Engineer: How does the starting antibody Fv sit on its target, Enterocin A immunity protein?

Target: MKAAETDPRKQAQQLIHDLYNRLIKRENPPETVTDITDVLLQVYRKLDNEKNPAALVNRLVNYIYRVGFDNKVHFDKAEEQLIIDLGTISNRAGFNGVYRSDAGNKAQFYSVFDR

Starting design: VH: EVQLVESGGGLVQPGGSLRLSCAASGFTFSSFSMNWVRQAPGKGLEWVGEIKTKANGGTTHYAESVKGRFTISRDDSKNSLYLQMNSLKTEDTAVYYCARLVFPLNNGYHPEPGLDPWGQGTTVTVSS VL: DIVMTQTPLSLSVTPGQPASISCKSSQSLRFMSSINVLNWVLQKPGQSPQRLIYEASNRSSGVPDRFSGSGSGTDFTLKISRVEAEDVGVYYCMQLELPKTFGQGTKLEIK

Predicted structure:
Amino acid sequence: MKAAETDPRKQAQQLIHDLYNRLIKRENPPETVTDITDVLLQVYRKLDNEKNPAALVNRLVNYIYRVGFDNKVHFDKAEEQLIIDLGTISNRAGFNGVYRSDAGNKAQFYSVFDR
Amino acid sequence: EVQLVESGGGLVQPGGSLRLSCAASGFTFSSFSMNWVRQAPGKGLEWVGEIKTKANGGTTHYAESVKGRFTISRDDSKNSLYLQMNSLKTEDTAVYYCARLVFPLNNGYHPEPGLDPWGQGTTVTVSS
Amino acid sequence: DIVMTQTPLSLSVTPGQPASISCKSSQSLRFMSSINVLNWVLQKPGQSPQRLIYEASNRSSGVPDRFSGSGSGTDFTLKISRVEAEDVGVYYCMQLELPKTFGQGTKLEIK
């Protein structure tokens, strides 16, 4: 508990876990929601050894924003708050104000060559 | 400075074809989705279509009024956006603008979201 | 398609007086609680359009502070606190979802 509250990596993992668990409960979800849950799981695992967790979380939040917007995904208030809180962790990095062309590309989270 | 310049407008008969170009400078063209917007004489603005970045699949979207007749493409090596217009109708007579889309992301320092900048426009007249 | 409805369609204002333009969308433009995906665009006579306001309430760089945007969800307002001669033109609201759509435009003239 206390380590998760002070460690941005653990804080992000807790938020990802909570968001994943809410989204996976949806019955017959559209493909976009399934893609988001797949990406959440990948990022959760990558955060264990990620050298810049705030940047990875920023990429995650921007992915959710981009694909959620493009495909008109509805998030309830609790889900929105989890995504907003993830965004707060990423904004503390300060260096991620750069506009990324690959924001909606799921592949950015599955490449082993990004090591 | 950030700039968009359209070209390729002209007079064409109904049923004809025309290809518009939009040359970009002053920004990293490949990083942004691009749009075509038109304005018929004495009328308001009408969105024509959008092409996403290659990194986001390069997919295209069109207004219903042009779907099946118009094709948007881009060439990132030439910093250029294109609009291929086929089966032209008199209703397609307009000034055609290109515009850059800045997508609203959770970045404190990204360019301001929306359609900006706009080009100066190129005129297409479809008439017998 | 999201229908954007502007009122009034025409506005004649004495210089120095305020102006107000309403824009209503047929569906909520709110994305993630705090983001309204709405721009205000000005087309001055003989010029191409230019973005004035992004995300309903934020002035674009270089836009004078006499311009302000407000509203959320489906109801949006553009205000000019003190109209100047250079403000003449047609004002459009537009929404950024796909397919993108514009309001009909509001023509601002100096009386």

Analyst: The structures, and every verdict on whether binding improves, weakens or holds, are computed rather than measured. Numbering runs sequentially along each chain. The light chain rests on target helix residues, including Tyr65, Phe69 and Glu80. Heavy-chain CDR-H2 meets the target's loop from Ser101 to Asn105, while CDR-H3 spans the helical face and target Tyr99.

Engineer: What happens with heavy-chain p.Asn106Thr and light-chain p.Met32His?

Analyst: The predicted effect is negative. Asn106 originally touches target Val61 and Tyr65, and Met32 lies against target Tyr65, Phe75, Glu80 and Ile83. Histidine may suit that largely hydrophobic patch poorly, but the mutant cannot be placed reliably.

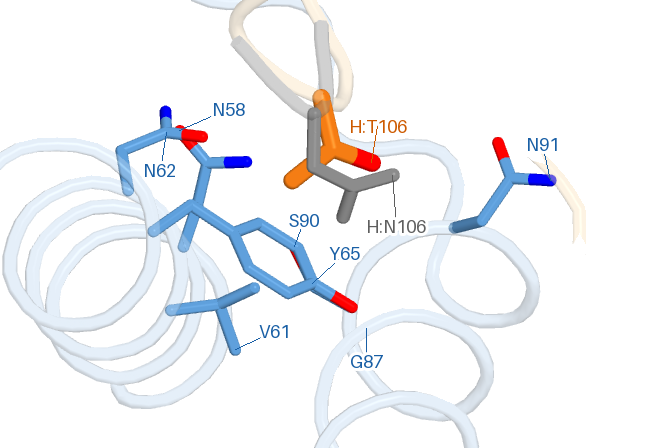
Heavy-chain p.Asn106Thr, with the old side chain gray, the new one orange, and target residues including Val61, Asn62 and Tyr65 blue. Each close-up shows one of several predicted models, with close polar atoms joined by dashes; the text follows the consensus of the predictions, so the two can differ.

Engineer: And heavy-chain p.Asn56Ile with light-chain p.Met32Glu?

Analyst: This mutant is predicted to bind far more weakly. Its placement is uncertain, but isoleucine's side chain cannot reproduce Asn56's hydrogen bonds to the target backbone, and glutamate would bring negative charge near target Glu80.

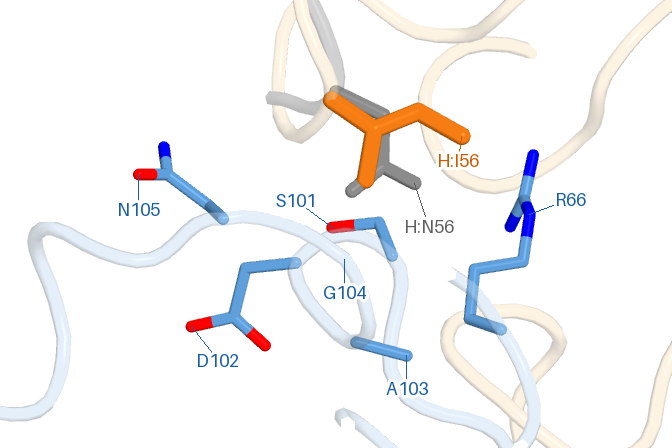
Heavy-chain p.Asn56Ile, overlaid on the parent pose, beside target Ser101 to Asn105.

Engineer: What about heavy-chain p.Ser33Tyr and p.Pro104Asn?

Analyst: The predicted effect is positive, and this becomes the parent sequence. Ser33 hydrogen-bonds to target Arg66, whereas tyrosine lies against both Arg66 and Asp70 and bonds to the latter. Pro104 grazes target Tyr65; asparagine finds no lasting contact. Light-chain Ser34 also gains bonds to target Glu80. Tyrosine's reach plausibly helps, though neither substitution is tested alone.

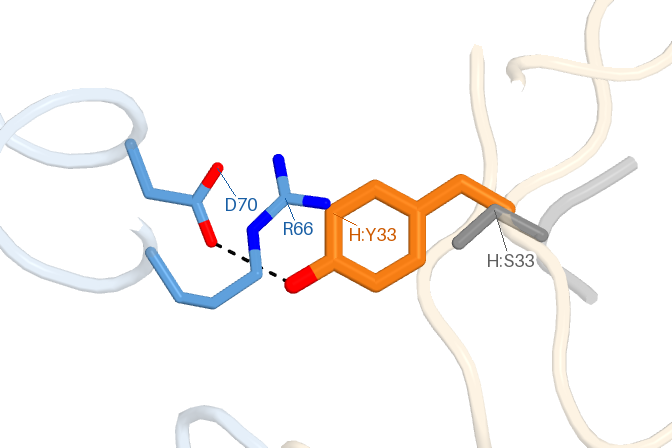
Heavy-chain p.Ser33Tyr beside target Arg66 and Asp70.

Engineer: How do heavy-chain p.Phe103Tyr and light-chain p.Leu96Thr fare?

Analyst: Their predicted effect is strongly negative. Phe103 nestles against target Tyr65, Arg66 and Phe69, while Leu96 only brushes Phe69. The added hydroxyl may fit badly, but there is no dependable structure to show it.

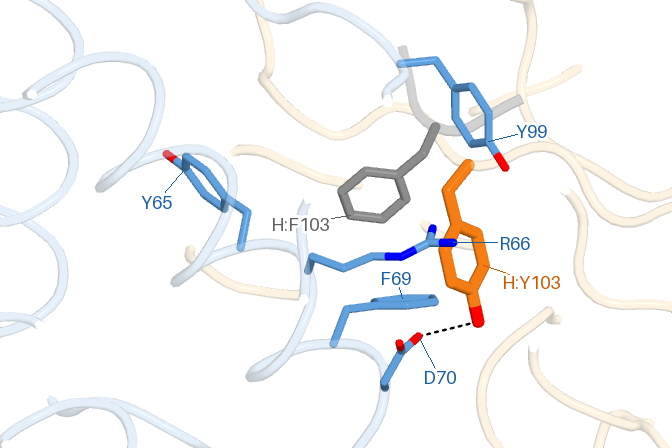
Heavy-chain p.Phe103Tyr among target Tyr65, Arg66 and Phe69.

Engineer: And heavy-chain p.Asn56Tyr with p.Pro111Val?

Analyst: The mutant is predicted to bind more weakly. Tyr56 touches target Val67 and Gly104 but loses asparagine's bonds to the Gly104 and Asn105 backbone. Val111 reaches target Tyr99, where proline has no steady contact, apparently without compensating.

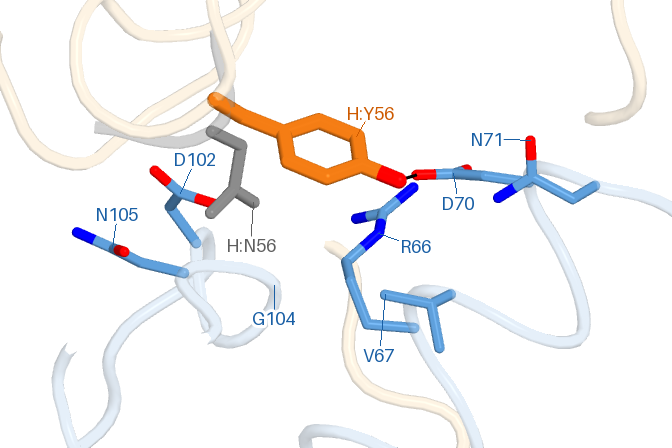
Heavy-chain p.Asn56Tyr near target Val67, Gly104 and Asn105.

Engineer: What of heavy-chain p.Asn56Ile with p.Gly108Asp?

Analyst: Much weaker binding is predicted. Asp108 hydrogen-bonds to target Asn91, which glycine hardly reaches. Ile56 still lies against the target loop but makes no hydrogen bonds there, suggesting that packing cannot replace the amide.

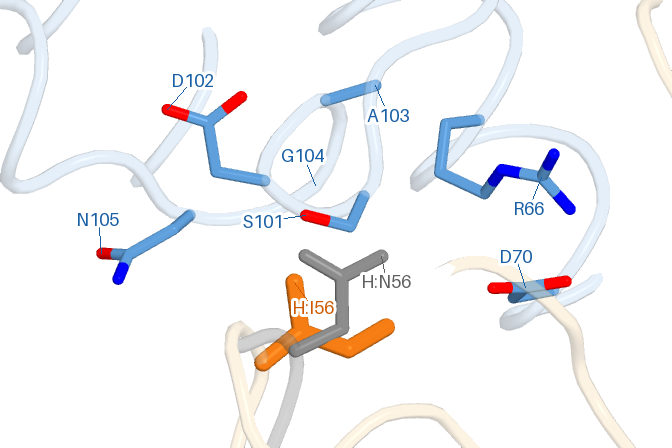
Heavy-chain p.Asn56Ile against target Asp102, Gly104 and Asn105.

Engineer: Heavy-chain p.Leu105Phe and light-chain p.Phe31Gly?

Analyst: Here the predicted effect is sharply negative. Leu105 has no stable contact in the parent, whereas Phe31 covers target Tyr65, Gly68 and Phe69. Removing that ring is a plausible cause, although the new arrangement is unresolved.

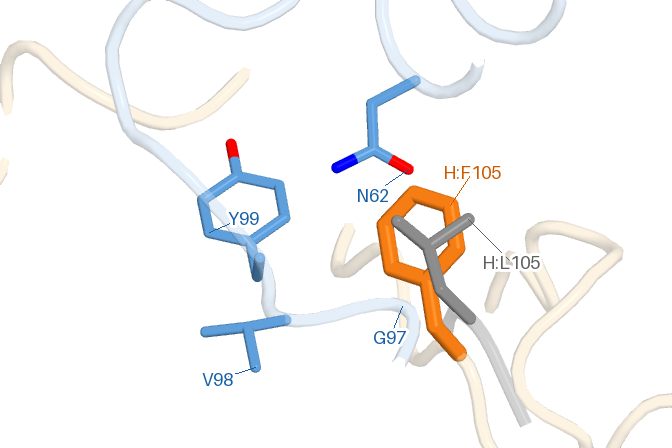
Heavy-chain p.Leu105Phe near target Asn62, Gly97 and Tyr99.

Engineer: How about heavy-chain p.Asn56Val with light-chain p.Phe31Val?

Analyst: That mutant is predicted to bind much more weakly. No trustworthy pose emerges, but valine offers neither Asn56's hydrogen-bonding amide nor Phe31's broad aromatic face.

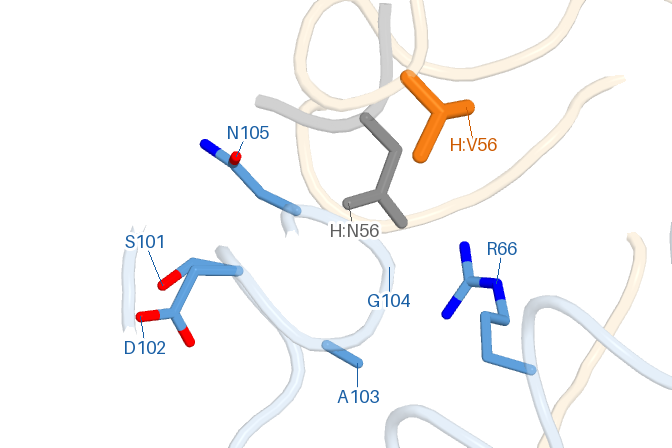
Heavy-chain p.Asn56Val beside target Asp102, Gly104 and Asn105.

Engineer: And heavy-chain p.Ser30Tyr with p.Phe32Val?

Analyst: A large negative effect is predicted. Ser30 skims target Ser101 and Phe32 leans on target Tyr99, but neither replacement holds a contact. Lost aromatic packing may explain the decline.

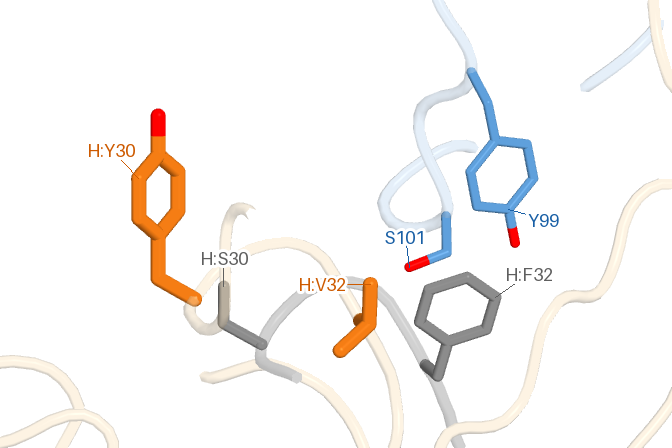
Heavy-chain p.Phe32Val and p.Ser30Tyr with target Tyr99 and Ser101.

Engineer: What do heavy-chain p.Phe103Val and p.Asn107His do?

Analyst: Together, their predicted effect is negative. The smaller Val103 keeps target Arg66 and bonds through its backbone to target Tyr99, but gives up the Tyr65 and Phe69 rings. His107 loses the bond from Asn107's backbone to target Asn91. Either loss could matter.

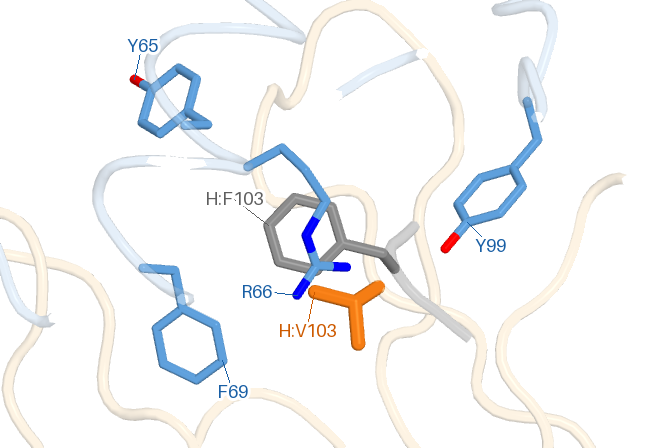
Heavy-chain p.Phe103Val with target Tyr65, Arg66, Phe69 and Tyr99.

Engineer: Heavy-chain p.Lys52Asn and p.Leu105Thr?

Analyst: This mutant is predicted to bind far more weakly. Its geometry is unclear, but neutral asparagine cannot keep Lys52's salt bridge to target Asp70. That seems the likelier cost, since Leu105 lacks a steady partner.

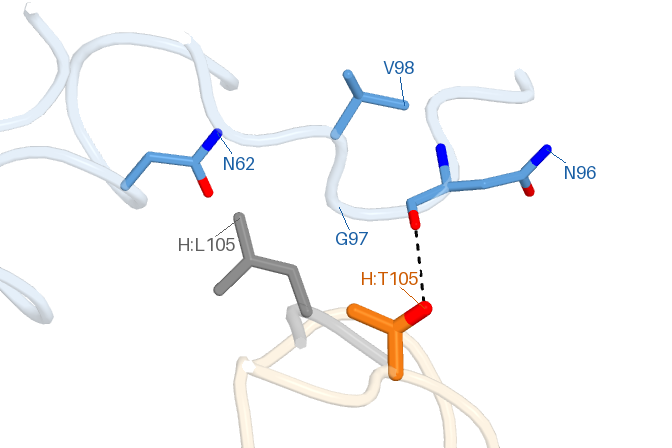
Heavy-chain p.Leu105Thr near target Asn62, Asn96 and Gly97.

Engineer: What about heavy-chain p.Phe103Glu with light-chain p.Met32Ile?

Analyst: The predicted effect is strongly negative. Glu103 forms a salt bridge with target Arg66 but abandons Tyr65 and Phe69. Ile32 exchanges target Glu80 for Ile84, and the antibody shifts. The new charge pair apparently cannot offset the altered packing.

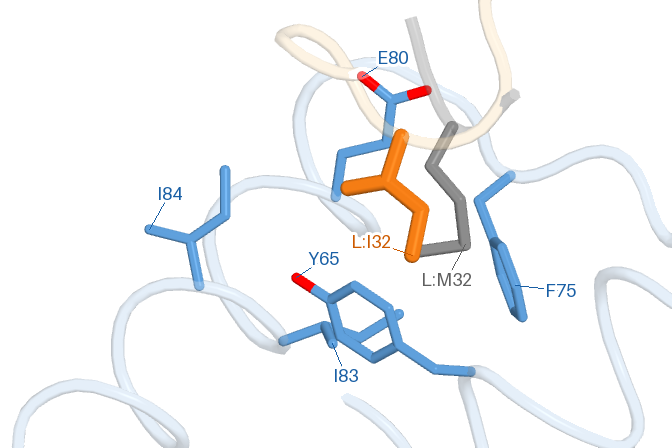
Light-chain p.Met32Ile among target Tyr65, Phe75, Glu80, Ile83 and Ile84.

Engineer: And heavy-chain p.Gly108Asp with p.Pro113Leu?

Analyst: This mutant is predicted to bind far more tightly and becomes the parent sequence. Asp108 turns glycine's glancing contact with target Asn91 into packing and a hydrogen bond. Leu113 puts a hydrophobic side chain against target Phe69, where proline makes no lasting contact. Both may contribute, and Asp108's presence here points to Ile56 as the liability in their earlier pairing.

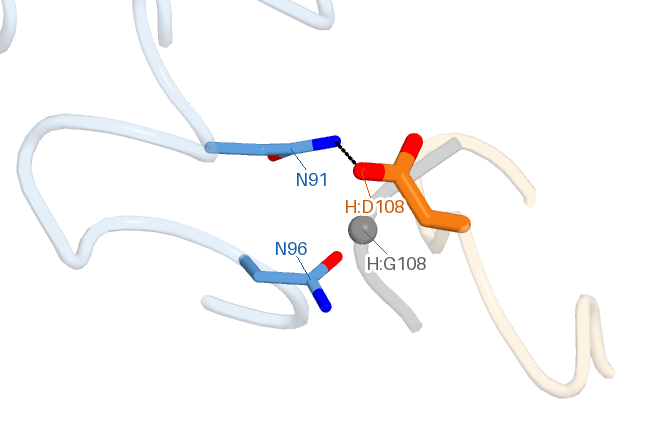
Heavy-chain p.Gly108Asp near target Asn91 and Asn96, with the old binder overlaid on the new pose.

Engineer: How do heavy-chain p.Asn104Ile and p.Asn106Met fare?

Analyst: Their predicted effect is negative. Ile104 settles against target Gly97 and Tyr99, where asparagine only brushes Gly97. However, Met106 merely grazes target Asn96, losing Asn106's contacts with target Val61 and Tyr65 and its bond to Asn62. Heavy-chain Asp108 also releases target Asn91. These losses probably outweigh the gains.

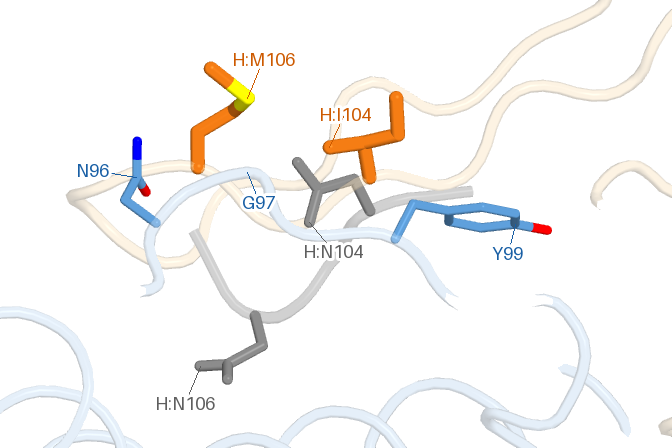
Heavy-chain p.Asn106Met and p.Asn104Ile near target Asn96, Gly97 and Tyr99, with the old binder overlaid on the new pose.

Engineer: Which design ranks best overall?

Analyst: The one carrying heavy-chain p.Ser33Tyr, p.Pro104Asn, p.Gly108Asp and p.Pro113Leu. It is predicted to bind far more tightly than the start, with a confidently modelled interface.

Its sequence: VH: EVQLVESGGGLVQPGGSLRLSCAASGFTFSSFYMNWVRQAPGKGLEWVGEIKTKANGGTTHYAESVKGRFTISRDDSKNSLYLQMNSLKTEDTAVYYCARLVFNLNNDYHPELGLDPWGQGTTVTVSS VL: DIVMTQTPLSLSVTPGQPASISCKSSQSLRFMSSINVLNWVLQKPGQSPQRLIYEASNRSSGVPDRFSGSGSGTDFTLKISRVEAEDVGVYYCMQLELPKTFGQGTKLEIK

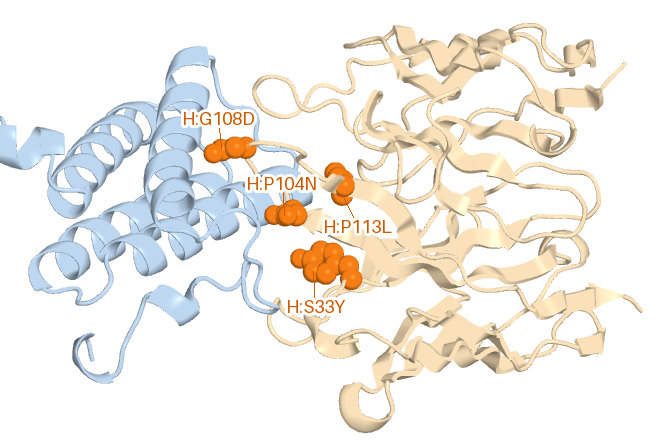
The final complex, with the target pale blue, the binder pale orange and the substituted side chains as orange spheres.

Engineer: What does this target want from a binder?

Analyst: The predictions favor hydrophobic cover over target Tyr65 and Phe69, from aromatic heavy-chain Phe103 and light-chain Phe31, alongside heavy-chain Leu113 and light-chain Met32. Around that patch, they favor matched polar groups on the heavy chain: Tyr33 and positive Lys52 for target Asp70, Asn56 for the target loop's backbone, Asn106 for target Asn62, and Asp108 for target Asn91.

They disfavor trading those amides for hydrophobic bulk, removing the lysine's charge, shrinking the contacting phenylalanines (heavy-chain Phe32 included), or adding polarity at heavy-chain 103 or light-chain 32. Because every mutant carries two substitutions, each preference remains an inference.